# A helical minibinder against RNA polymerase subunit sigma

The starting design was a 64-residue minibinder that laid two helices against its target, RNA polymerase subunit sigma. All structures and effects on binding described here came from computational prediction, with no laboratory measurement behind them.

Target sequence, possibly a single domain: MGPIFNRYKKKKQIEKSKNLLSELIQEEYEKMFRVTMNYVHNKEEALDVMQDSFHKALAAIEQGKEIERFSAWFYRILIRTAIDAWRKQKRNQSETLEEETIQLAHTMDDSLTDLHGIIEGIDSPEKEILILHFFEGFRLKEIAEILDLNENTVKTKMYRTLNQLRKILQ

Starting design: NERLRELIRAARRAARRYARLARAIERSGDTSPEAVDRAVMNEFETHTSHGYARLLVAILALPQ

In silico complex, binder last:
């Protein structure tokens, strides 16, 4: 295969992947926003995480990365970016008592805020398994692809976490 | 430790609010994901409340 032919194929693959990203964003923007909101405090932060994720995805595509499961690949980027943002905010909040007090006051809305706090305290990857499956409707096979785990591991982690939550809720 | 106890009490309140739905689904005898989705969509209006209801139904359906 000659150098010109390889360059042509690589350029065509990059263009295909950019179109897939554009389509995914257009079709699933609200789902991306909801997933991100499980990690950050407000809409502006969620939009920042999403924009950073789009930039990271585009940069990887332009470097010629071959991407097999495009949706799972992108959601992996989104979730890793959101976790990094959450960890940064967690470190900053622990530096001030006043921000912790304000945060507790902001968690009191309808019945959903109460359980959000418990889910927020679950470690990765179990937290992502619960969010993706029960809130966003991903199948266990898709979650395994997103998290780079086999499907049986996802199932085992999910049921173990459900049992732990049952003990808390009893 | 106070924060954890408050979260546990709040979670118990939320679980009780959704337990009515879970028992209704269990009494229907149809616990398929499709039947659960229909019941959740009929009972709750927000995406987030649907997620919590599905989670609580799954917890209640665990083997003893």
């Amino acid at each position: 295969m000659g150098p010109i032919f390889n360059r042509y194929k690589k350029k065509k693959q990059i263009e295909k992947s950019k179109n897939l990203l554009s389509e995914l964003i257009q079709e699933e923007y609200e789902k991306m926003f909801r997933v991100t909101m499980n990690y950050v405090h407000n809409k502006e932060e969620a939009l920042d995480v999403m924009q950073d994720s789009f930039h990271k995805a585009l940069a990887a595509i332009e470097q010629g990365k071959e991407i097999e499961r495009f949706s799972a690949w992108f959601y992996r980027i989104l979730i890793r970016t959101a976790i990094d943002a959450w960890r940064k905010q967690k470190r900053n909040q622990s530096e001030t008592l006043e921000e912790e007090t304000i945060q507790l006051a902001h968690t009191m809305d309808d019945s959903l805020t109460d359980l959000h706090g418990i889910i927020e305290g679950i470690d990765s990857p179990e937290k992502e398994i619960l969010i993706l499956h029960f809130f966003e409707g991903f199948r266990l096979k898709e979650i395994a692809e997103i998290l780079d785990l086999n499907e049986n591991t996802v199932k085992t982690k999910m049921y173990r976490t459900l049992n732990q939550l049952r003990k808390i809720l009893q | 430790n106070e924060r954890l106890r408050e979260l546990i009490r709040a979670a118990r309140r939320a679980a009780r609010r959704y337990a009515r739905l879970a028992r209704a689904i269990e009494r229907s005898g149809d616990t398929s994901p499709e039947a659960v989705d229909r019941a959740v969509m009929n009972e709750f209006e927000t995406h987030t409340s649907h997620g919590y209801a599905r989670l609580l139904v799954a917890i209640l359906a665990l083997p003893q």

On binder helix 1, Ala10, Ala11, Arg12 and Ala14 rested on the target's Asp114, Ile118, Leu169 and Leu115, respectively. On helix 2, His47 hydrogen-bonded to target Arg34 and Glu136, while Tyr52, Leu55, Leu56, Ala58 and Ile59 covered a mostly hydrophobic surface. The binder's tail met target Arg166.

Each trial mutated the parent, meaning the best design so far, and was compared with it.

## Helix 2 and its surroundings

Trial 1 made I8L+R12K+R13K+Y52G. The short version of the prediction: likely worse binding. The variant could not be placed on the target with confidence. Binder Tyr52 had lain against target Leu112, Leu115, His116, Ile119 and Phe135, and glycine has no side chain to fill that space. This seemed a likelier cause than the conservative helix 1 swaps, though it was not tested alone.

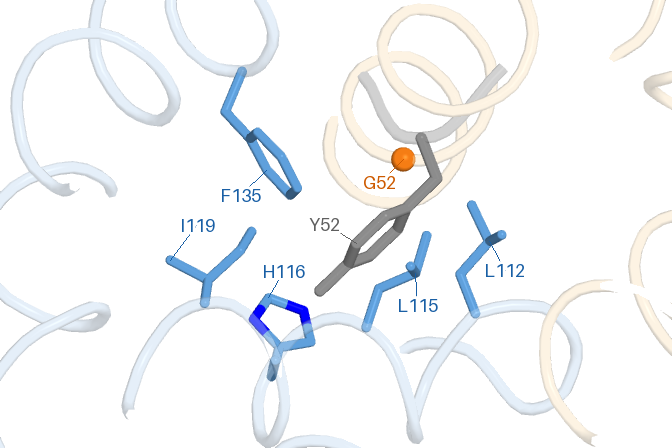
Y52G near target Leu112, Leu115, His116, Ile119 and Phe135, with the old side chain in gray, the new in orange and the target in blue. The close-ups each come from a single predicted structure, whose polar contacts are dashed; the text counts only contacts that most of the models share.

In trial 2, adding R3P+R12N+A14E+I59S was predicted to weaken binding, and no reliable complex emerged. Binder Ile59 had nestled against target Leu162, Leu165 and Arg166, a patch that small, polar serine would cover poorly. Proline could also have disturbed the beginning of helix 1.

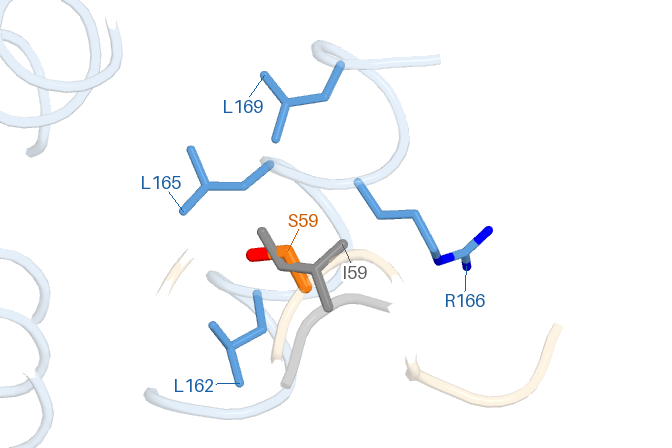
I59S beside target Leu162, Leu165, Arg166 and Leu169.

With A15L+T46N+G51R+I59H in trial 3, the parent was expected to remain the better binder. The variant's placement was uncertain. Binder Ala15 and Thr46 had made no lasting contacts, but Gly51 had grazed target Phe134 and Phe135, where arginine might not fit. Histidine also brought a polar ring to Ile59's greasy site.

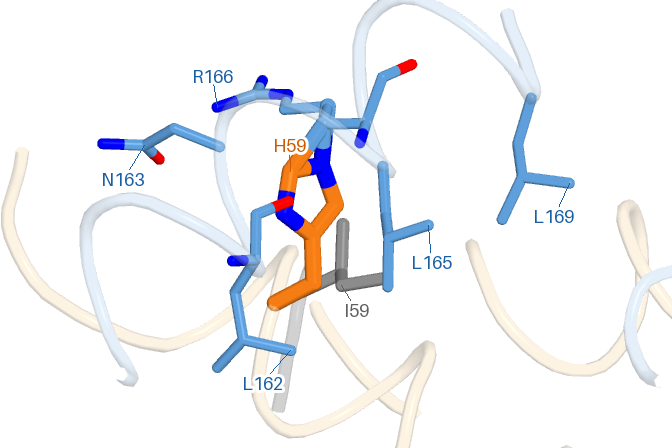
I59H with target Leu162, Leu165 and Arg166.

Trial 4 made N1D+H47P+T48L+R54A, and the forecast, in short, was worse binding. No dependable arrangement was found. Binder His47 had bonded to target Arg34, Glu136 and the Phe135 backbone, and binder Arg54 to the Phe134 backbone. Neither proline nor alanine offers side-chain hydrogen bonds, and proline tends to kink helices.

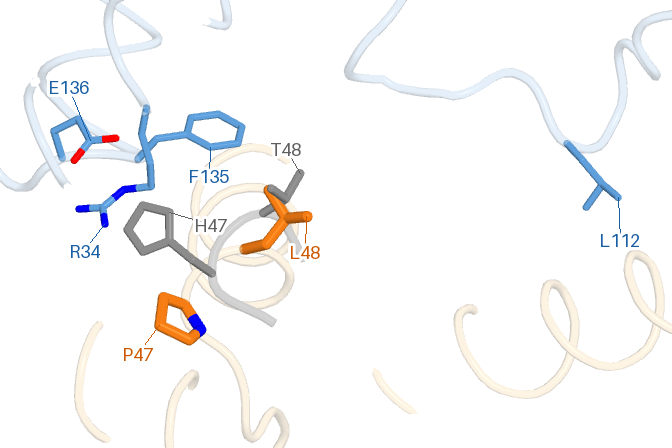
H47P+T48L among target Arg34, Leu112, Phe135 and Glu136.

## The edge of helix 1 and the tail

Adding R17V+P63L in trial 5 left predicted binding about the same, so neither was kept. Binder Arg17 had only brushed target Ser111 and Asp114, whereas valine leaned on Ser111 and Leu112. Binder Leu63 touched target Arg166 and Gln170, replacing proline's backbone hydrogen bond to Arg166.

The binder shifted, gaining packing through Leu7, Arg13 and Thr48 but losing hydrogen bonds from Tyr52 and Leu62. The gains and losses may have cancelled.

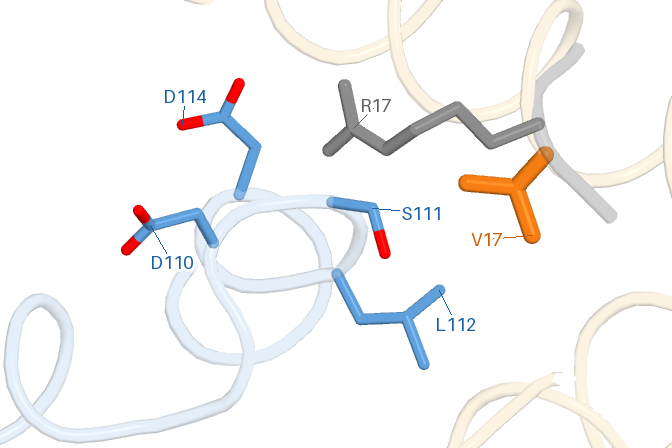
R17V near target Ser111, Leu112 and Asp114.

## The hydrophobic face and its rim

With R12Q+L55K in trial 6, the parent stayed ahead in predicted binding. Binder Leu55 had sat against target Phe134 and Leu165, and binder Arg12 against target Leu169. The variant had no trustworthy placement, but burying lysine's charge among nonpolar side chains would plausibly be costly.

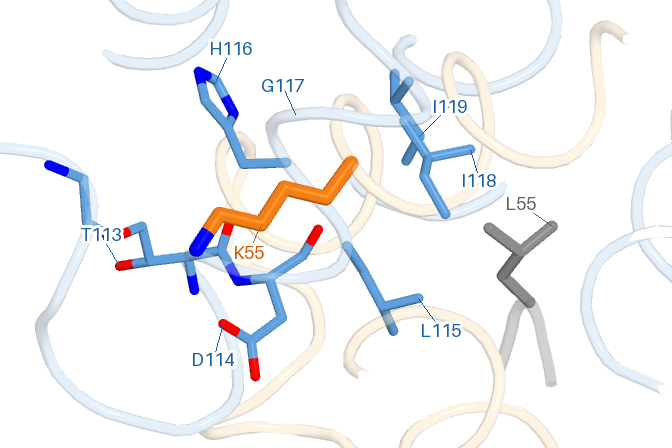
L55K overlaid on the parent's pose, with target residues including Asp114, Leu115, Ile118 and Ile119.

Trial 7 made A11G+Y52L+R54Q+L55Y. The prediction in brief: likely worse binding, with no clear docking position. Leucine removed binder Tyr52's ring and its means of bonding to the target's His116 backbone, while tyrosine added bulk at position 55. Glycine could also have loosened helix 1 where Ala11 had met target Ile118.

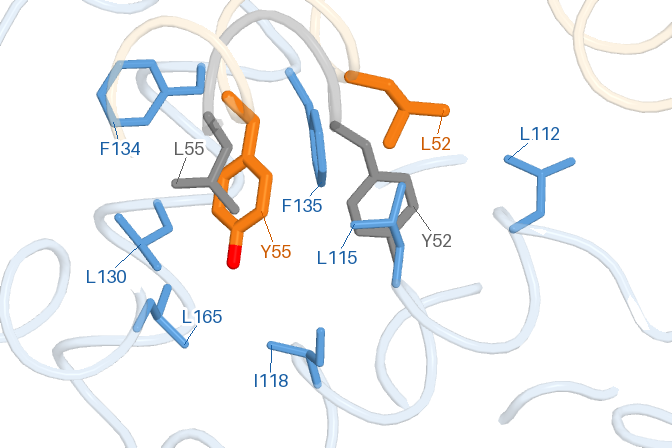
L55Y+Y52L with target Leu112, Leu115, Phe134, Phe135 and Leu165.

In trial 8, introducing L7I+A10V+R54H+L55R was expected to make binding weaker, and the complex was left unresolved. Arginine put a charge on the binder position facing target Phe134 and Leu165. Histidine may also have been too short to keep binder Arg54's bond to the Phe134 backbone.

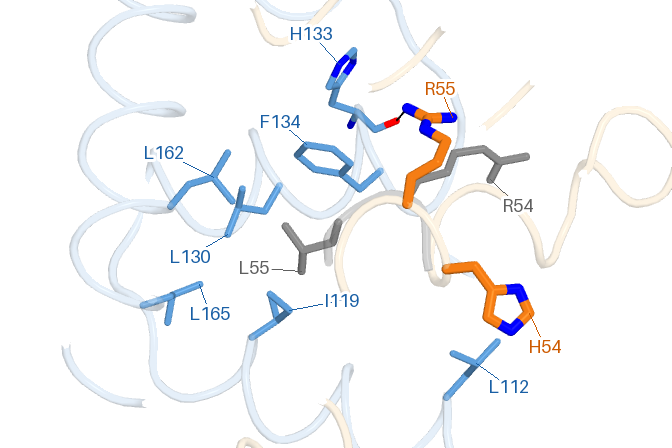
L55R+R54H near target Ile119, Leu130, Phe134 and Leu165.

Against A10K+L62N in trial 9, the parent was modelled as the better binder. The variant found no convincing position. Binder Leu62, although in a loop, had tucked against target Tyr159, Leu162, Asn163 and Arg166, and asparagine would offer less nonpolar surface there. Any attraction between binder Lys10 and target Asp114 apparently did not compensate.

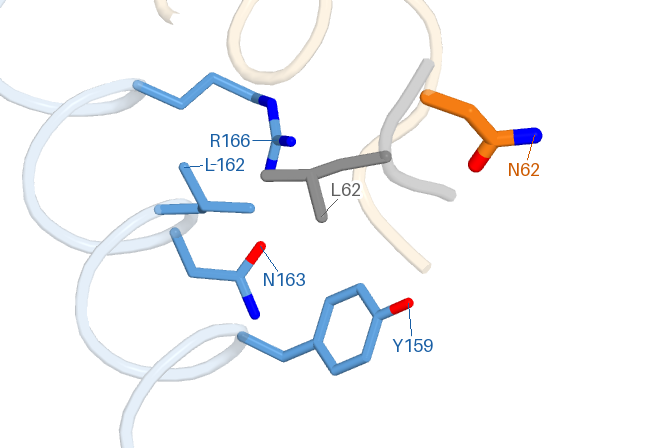
L62N beside target Tyr159, Leu162, Asn163 and Arg166.

Trial 10 made Y18L+L55F, and the computed verdict was likely worse binding, with the geometry in doubt. Binder Tyr18 had only skimmed target Ser111 and Leu112. Phenylalanine kept position 55 hydrophobic, so shape may matter there as well as greasiness, although an effect of Y18L could not be excluded.

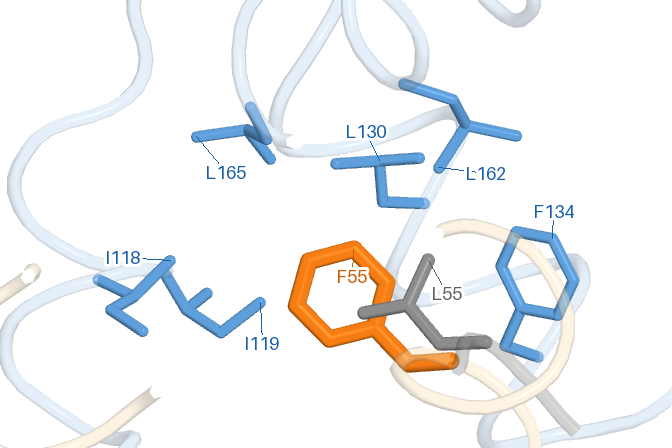
L55F among target Ile119, Leu130, Phe134 and Leu165.

Adding G51T+R54A+A58V+P63E in trial 11 was predicted to loosen binding, and gave no credible complex. Binder Gly51 and Ala58 had both lain close to target Phe134. Threonine and valine could have crowded that ring, while alanine removed the side chain that had bonded to its backbone.

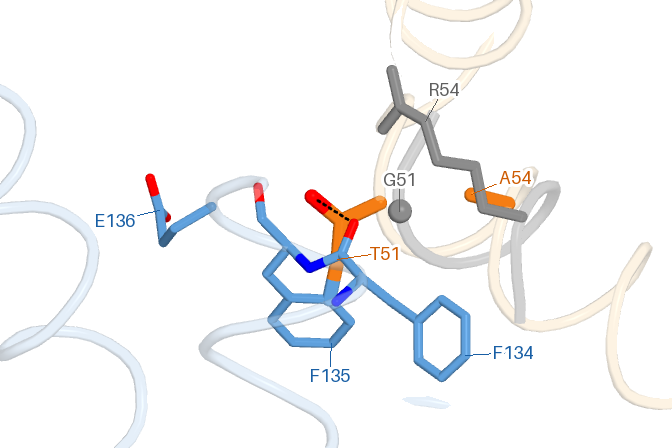
G51T+R54A with target Phe134, Phe135 and Glu136.

## The target's Asp109 loop and the Arg34 side

With A14D+Y18F+H47W+T48Q in trial 12, the parent was predicted to be far outperformed as a binder, and this variant became the new parent.

The binder moved on the target. Where its Ala14 had touched target Leu115, Asp14 lay against Asp109 and hydrogen-bonded to that loop residue's backbone, despite the nearby like charges. Loops often leave backbone groups free for a short polar side chain to engage. Binder Phe18 reached target Thr107, and binder Gln48 settled on target Phe135, which threonine had scarcely met. Binder Trp47 still leaned on target Arg34 but lacked histidine's hydrogen bonds.

Elsewhere, binder Leu4, Leu7 and Ala10 gained contacts with target Leu169, Ser111 and Asp109, respectively, while Tyr52 lost its bond to the target's His116 backbone. The reseating of helix 1 may explain the gain, but no single mutation could be credited.

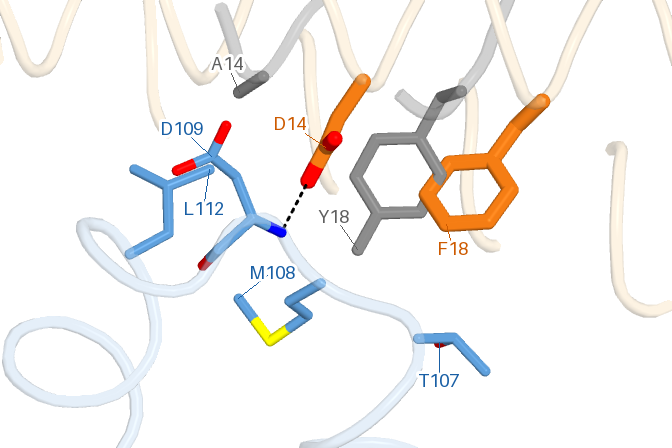
A14D+Y18F near target Thr107, Met108, Asp109 and Leu112, with the old binder overlaid on the new pose.

Trial 13 made N1H+D14L. The short version: far worse predicted binding, with no reliable placement. In the parent, binder Asn1 had hydrogen-bonded to target Gln170, and binder Asp14 to the target's Asp109 backbone. Leucine removed the like-charge pairing but could not supply that bond, a plausible reason for the drop.

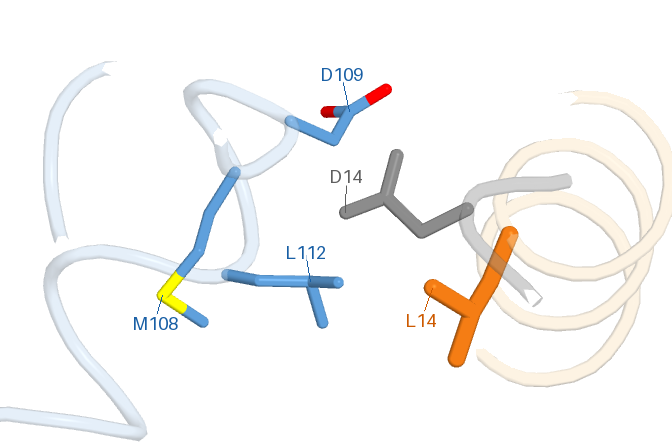
D14L overlaid on the parent's pose, beside target Met108, Asp109 and Leu112.

In trial 14, adding E45F+R54Q was expected to make little difference to binding, and the parent was retained. Binder Glu45 had barely reached target Thr107, whereas phenylalanine rested on Leu104. Binder Gln54 only grazed target Phe134, giving up arginine's packing there and its bonds to the Phe134 and Phe135 backbones. Either those contacts mattered little or the new hydrophobic one offset their loss.

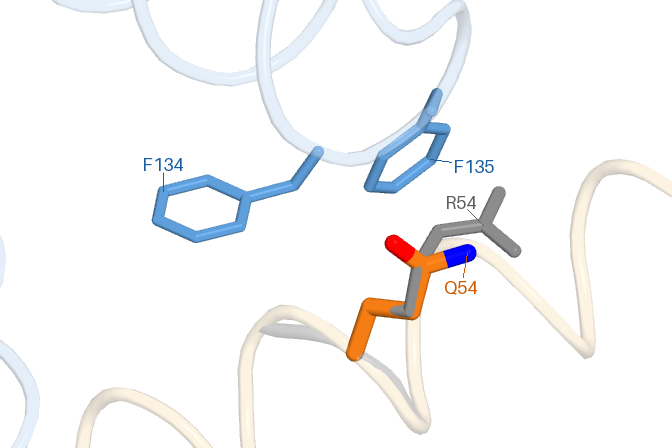
R54Q next to target Phe134 and Phe135.

With L4F+D14A+R54H+L56F in trial 15, the parent remained by far the better predicted binder. The variant could not be docked convincingly. Losing binder Asp14's bond to the target loop was again a suspect, but Arg54 changed too, and phenylalanines replaced the leucines that had fitted against target Leu169 and Leu115.

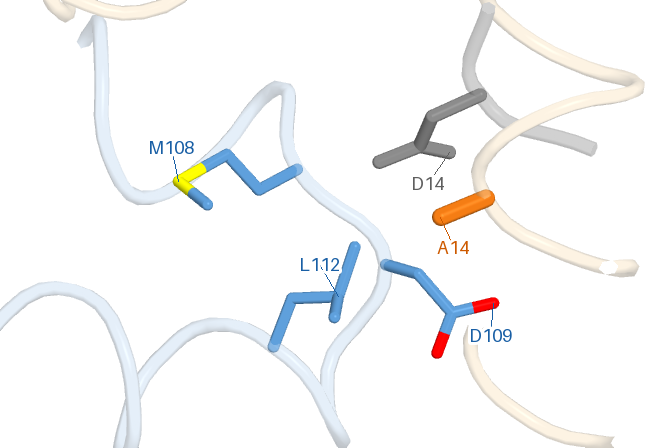
D14A superimposed on the parent's pose, with target Met108, Asp109 and Leu112.

Trial 16 made N1H+W47H. The prediction in short: likely better binding, so both were carried forward. Binder Trp47 had simply rested on target Arg34, whereas histidine touched Arg34 and Phe135 and hydrogen-bonded to Arg34 and the Phe135 backbone. Binder Gln48 gained a bond to target Asn38, although Phe18 and Asp37 lost their packing on target Thr107 and Lys43.

Binder His1 gave up the bond to target Gln170 and made no steady contact, so the smaller, more polar ring at position 47 was the likelier source of the gain. N1H's presence here also pointed to D14L as the trouble in trial 13.

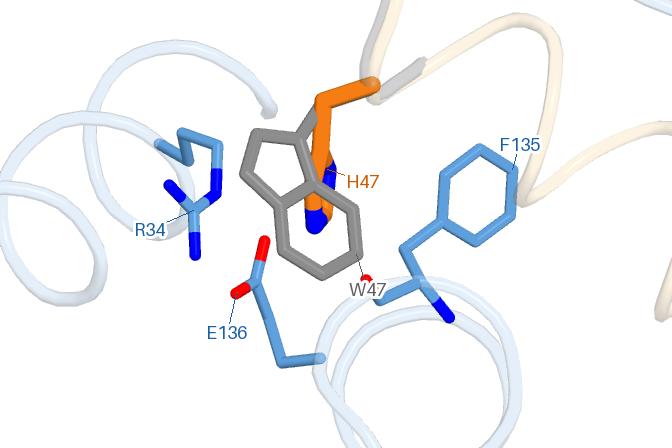
W47H beside target Arg34, Phe135 and Glu136.

## Along the face of helix 2

Adding L4S+D37Q+L55W+I59L in trial 17 was predicted to make binding far weaker, and no dependable complex formed. Tryptophan may have overfilled binder Leu55's site among target Ile119, Phe134 and Leu165. However, glutamine also removed the charge behind binder Asp37's salt bridge to target Lys43, serine shortened the side chain facing target Leu169, and leucine altered the branching at position 59.

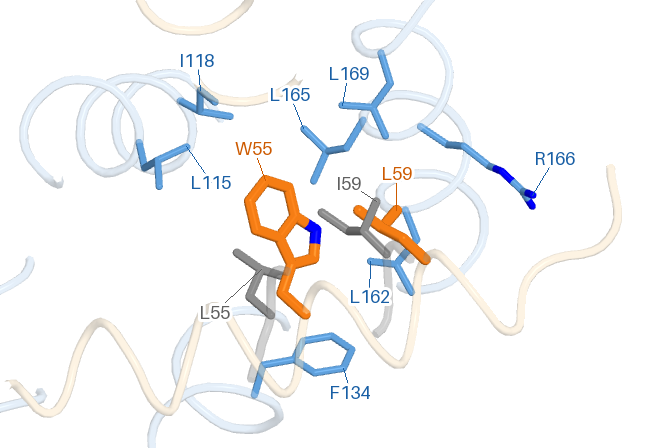
L55W+I59L near target Phe134, Leu162, Leu165 and Arg166.

Against Q48M+G51S+Y52Q+L55A in trial 18, the parent was expected to bind far better. The variant's position was unresolved. Binder Tyr52 had spanned target Met108, Leu115, His116, Ile119 and Phe135, hydrogen-bonding to His116, so shrinking it along with Leu55 probably hollowed out the interface. Methionine was also a poor substitute for Gln48's bond to target Asn38.

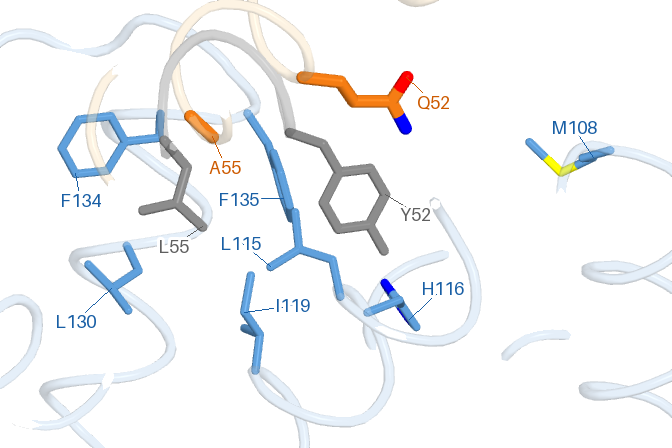
Y52Q+L55A among target Met108, Leu115, His116, Ile119, Phe134 and Phe135.

## The interface as a whole

The best design came from trial 16. It differed from the start by N1H+A14D+Y18F+T48Q, and was predicted to bind far better, with a confidently modelled interface.

Final design: HERLRELIRAARRDARRFARLARAIERSGDTSPEAVDRAVMNEFETHQSHGYARLLVAILALPQ

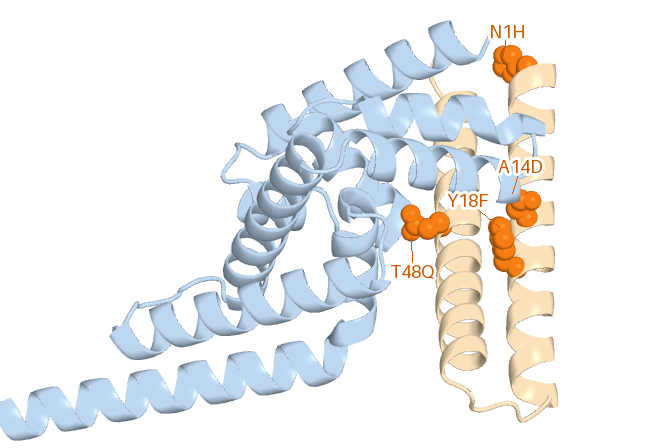
The final complex, with the target in pale blue, the binder in pale orange and side chains that differ from the start as orange spheres.

Because mutations always came in groups, preferences at single positions are inferences. The predictions favored a closely fitted hydrophobic strip on the binder: aromatic Tyr52 by target Leu115, His116 and Phe135, medium-sized Leu55 by target Phe134 and Leu165, and aliphatic Ile59 and Leu62 by target Leu162 and Arg166. Small residues remained at positions 51 and 58, and binder Val40, Met41 and Phe44 extended the contact toward target Phe33 and Met37.

Around that strip, the predictions favored specific polar partners: binder Asp14 for the target's Asp109 backbone, His47 for target Arg34, and Gln48 for target Asn38. Binder Arg13 and Asp37 added salt bridges to target Asp109 and Lys43. Positions 17, 45, 54 and 63 tolerated change in some combinations.

The predictions disfavored variants that put charge, an aromatic ring or alanine at position 55, shrank Tyr52, enlarged Gly51, made position 59 or 62 polar, or placed proline in a helix. Once helix 1 had engaged the target loop, they also strongly disfavored variants that traded Asp14 for a nonpolar residue.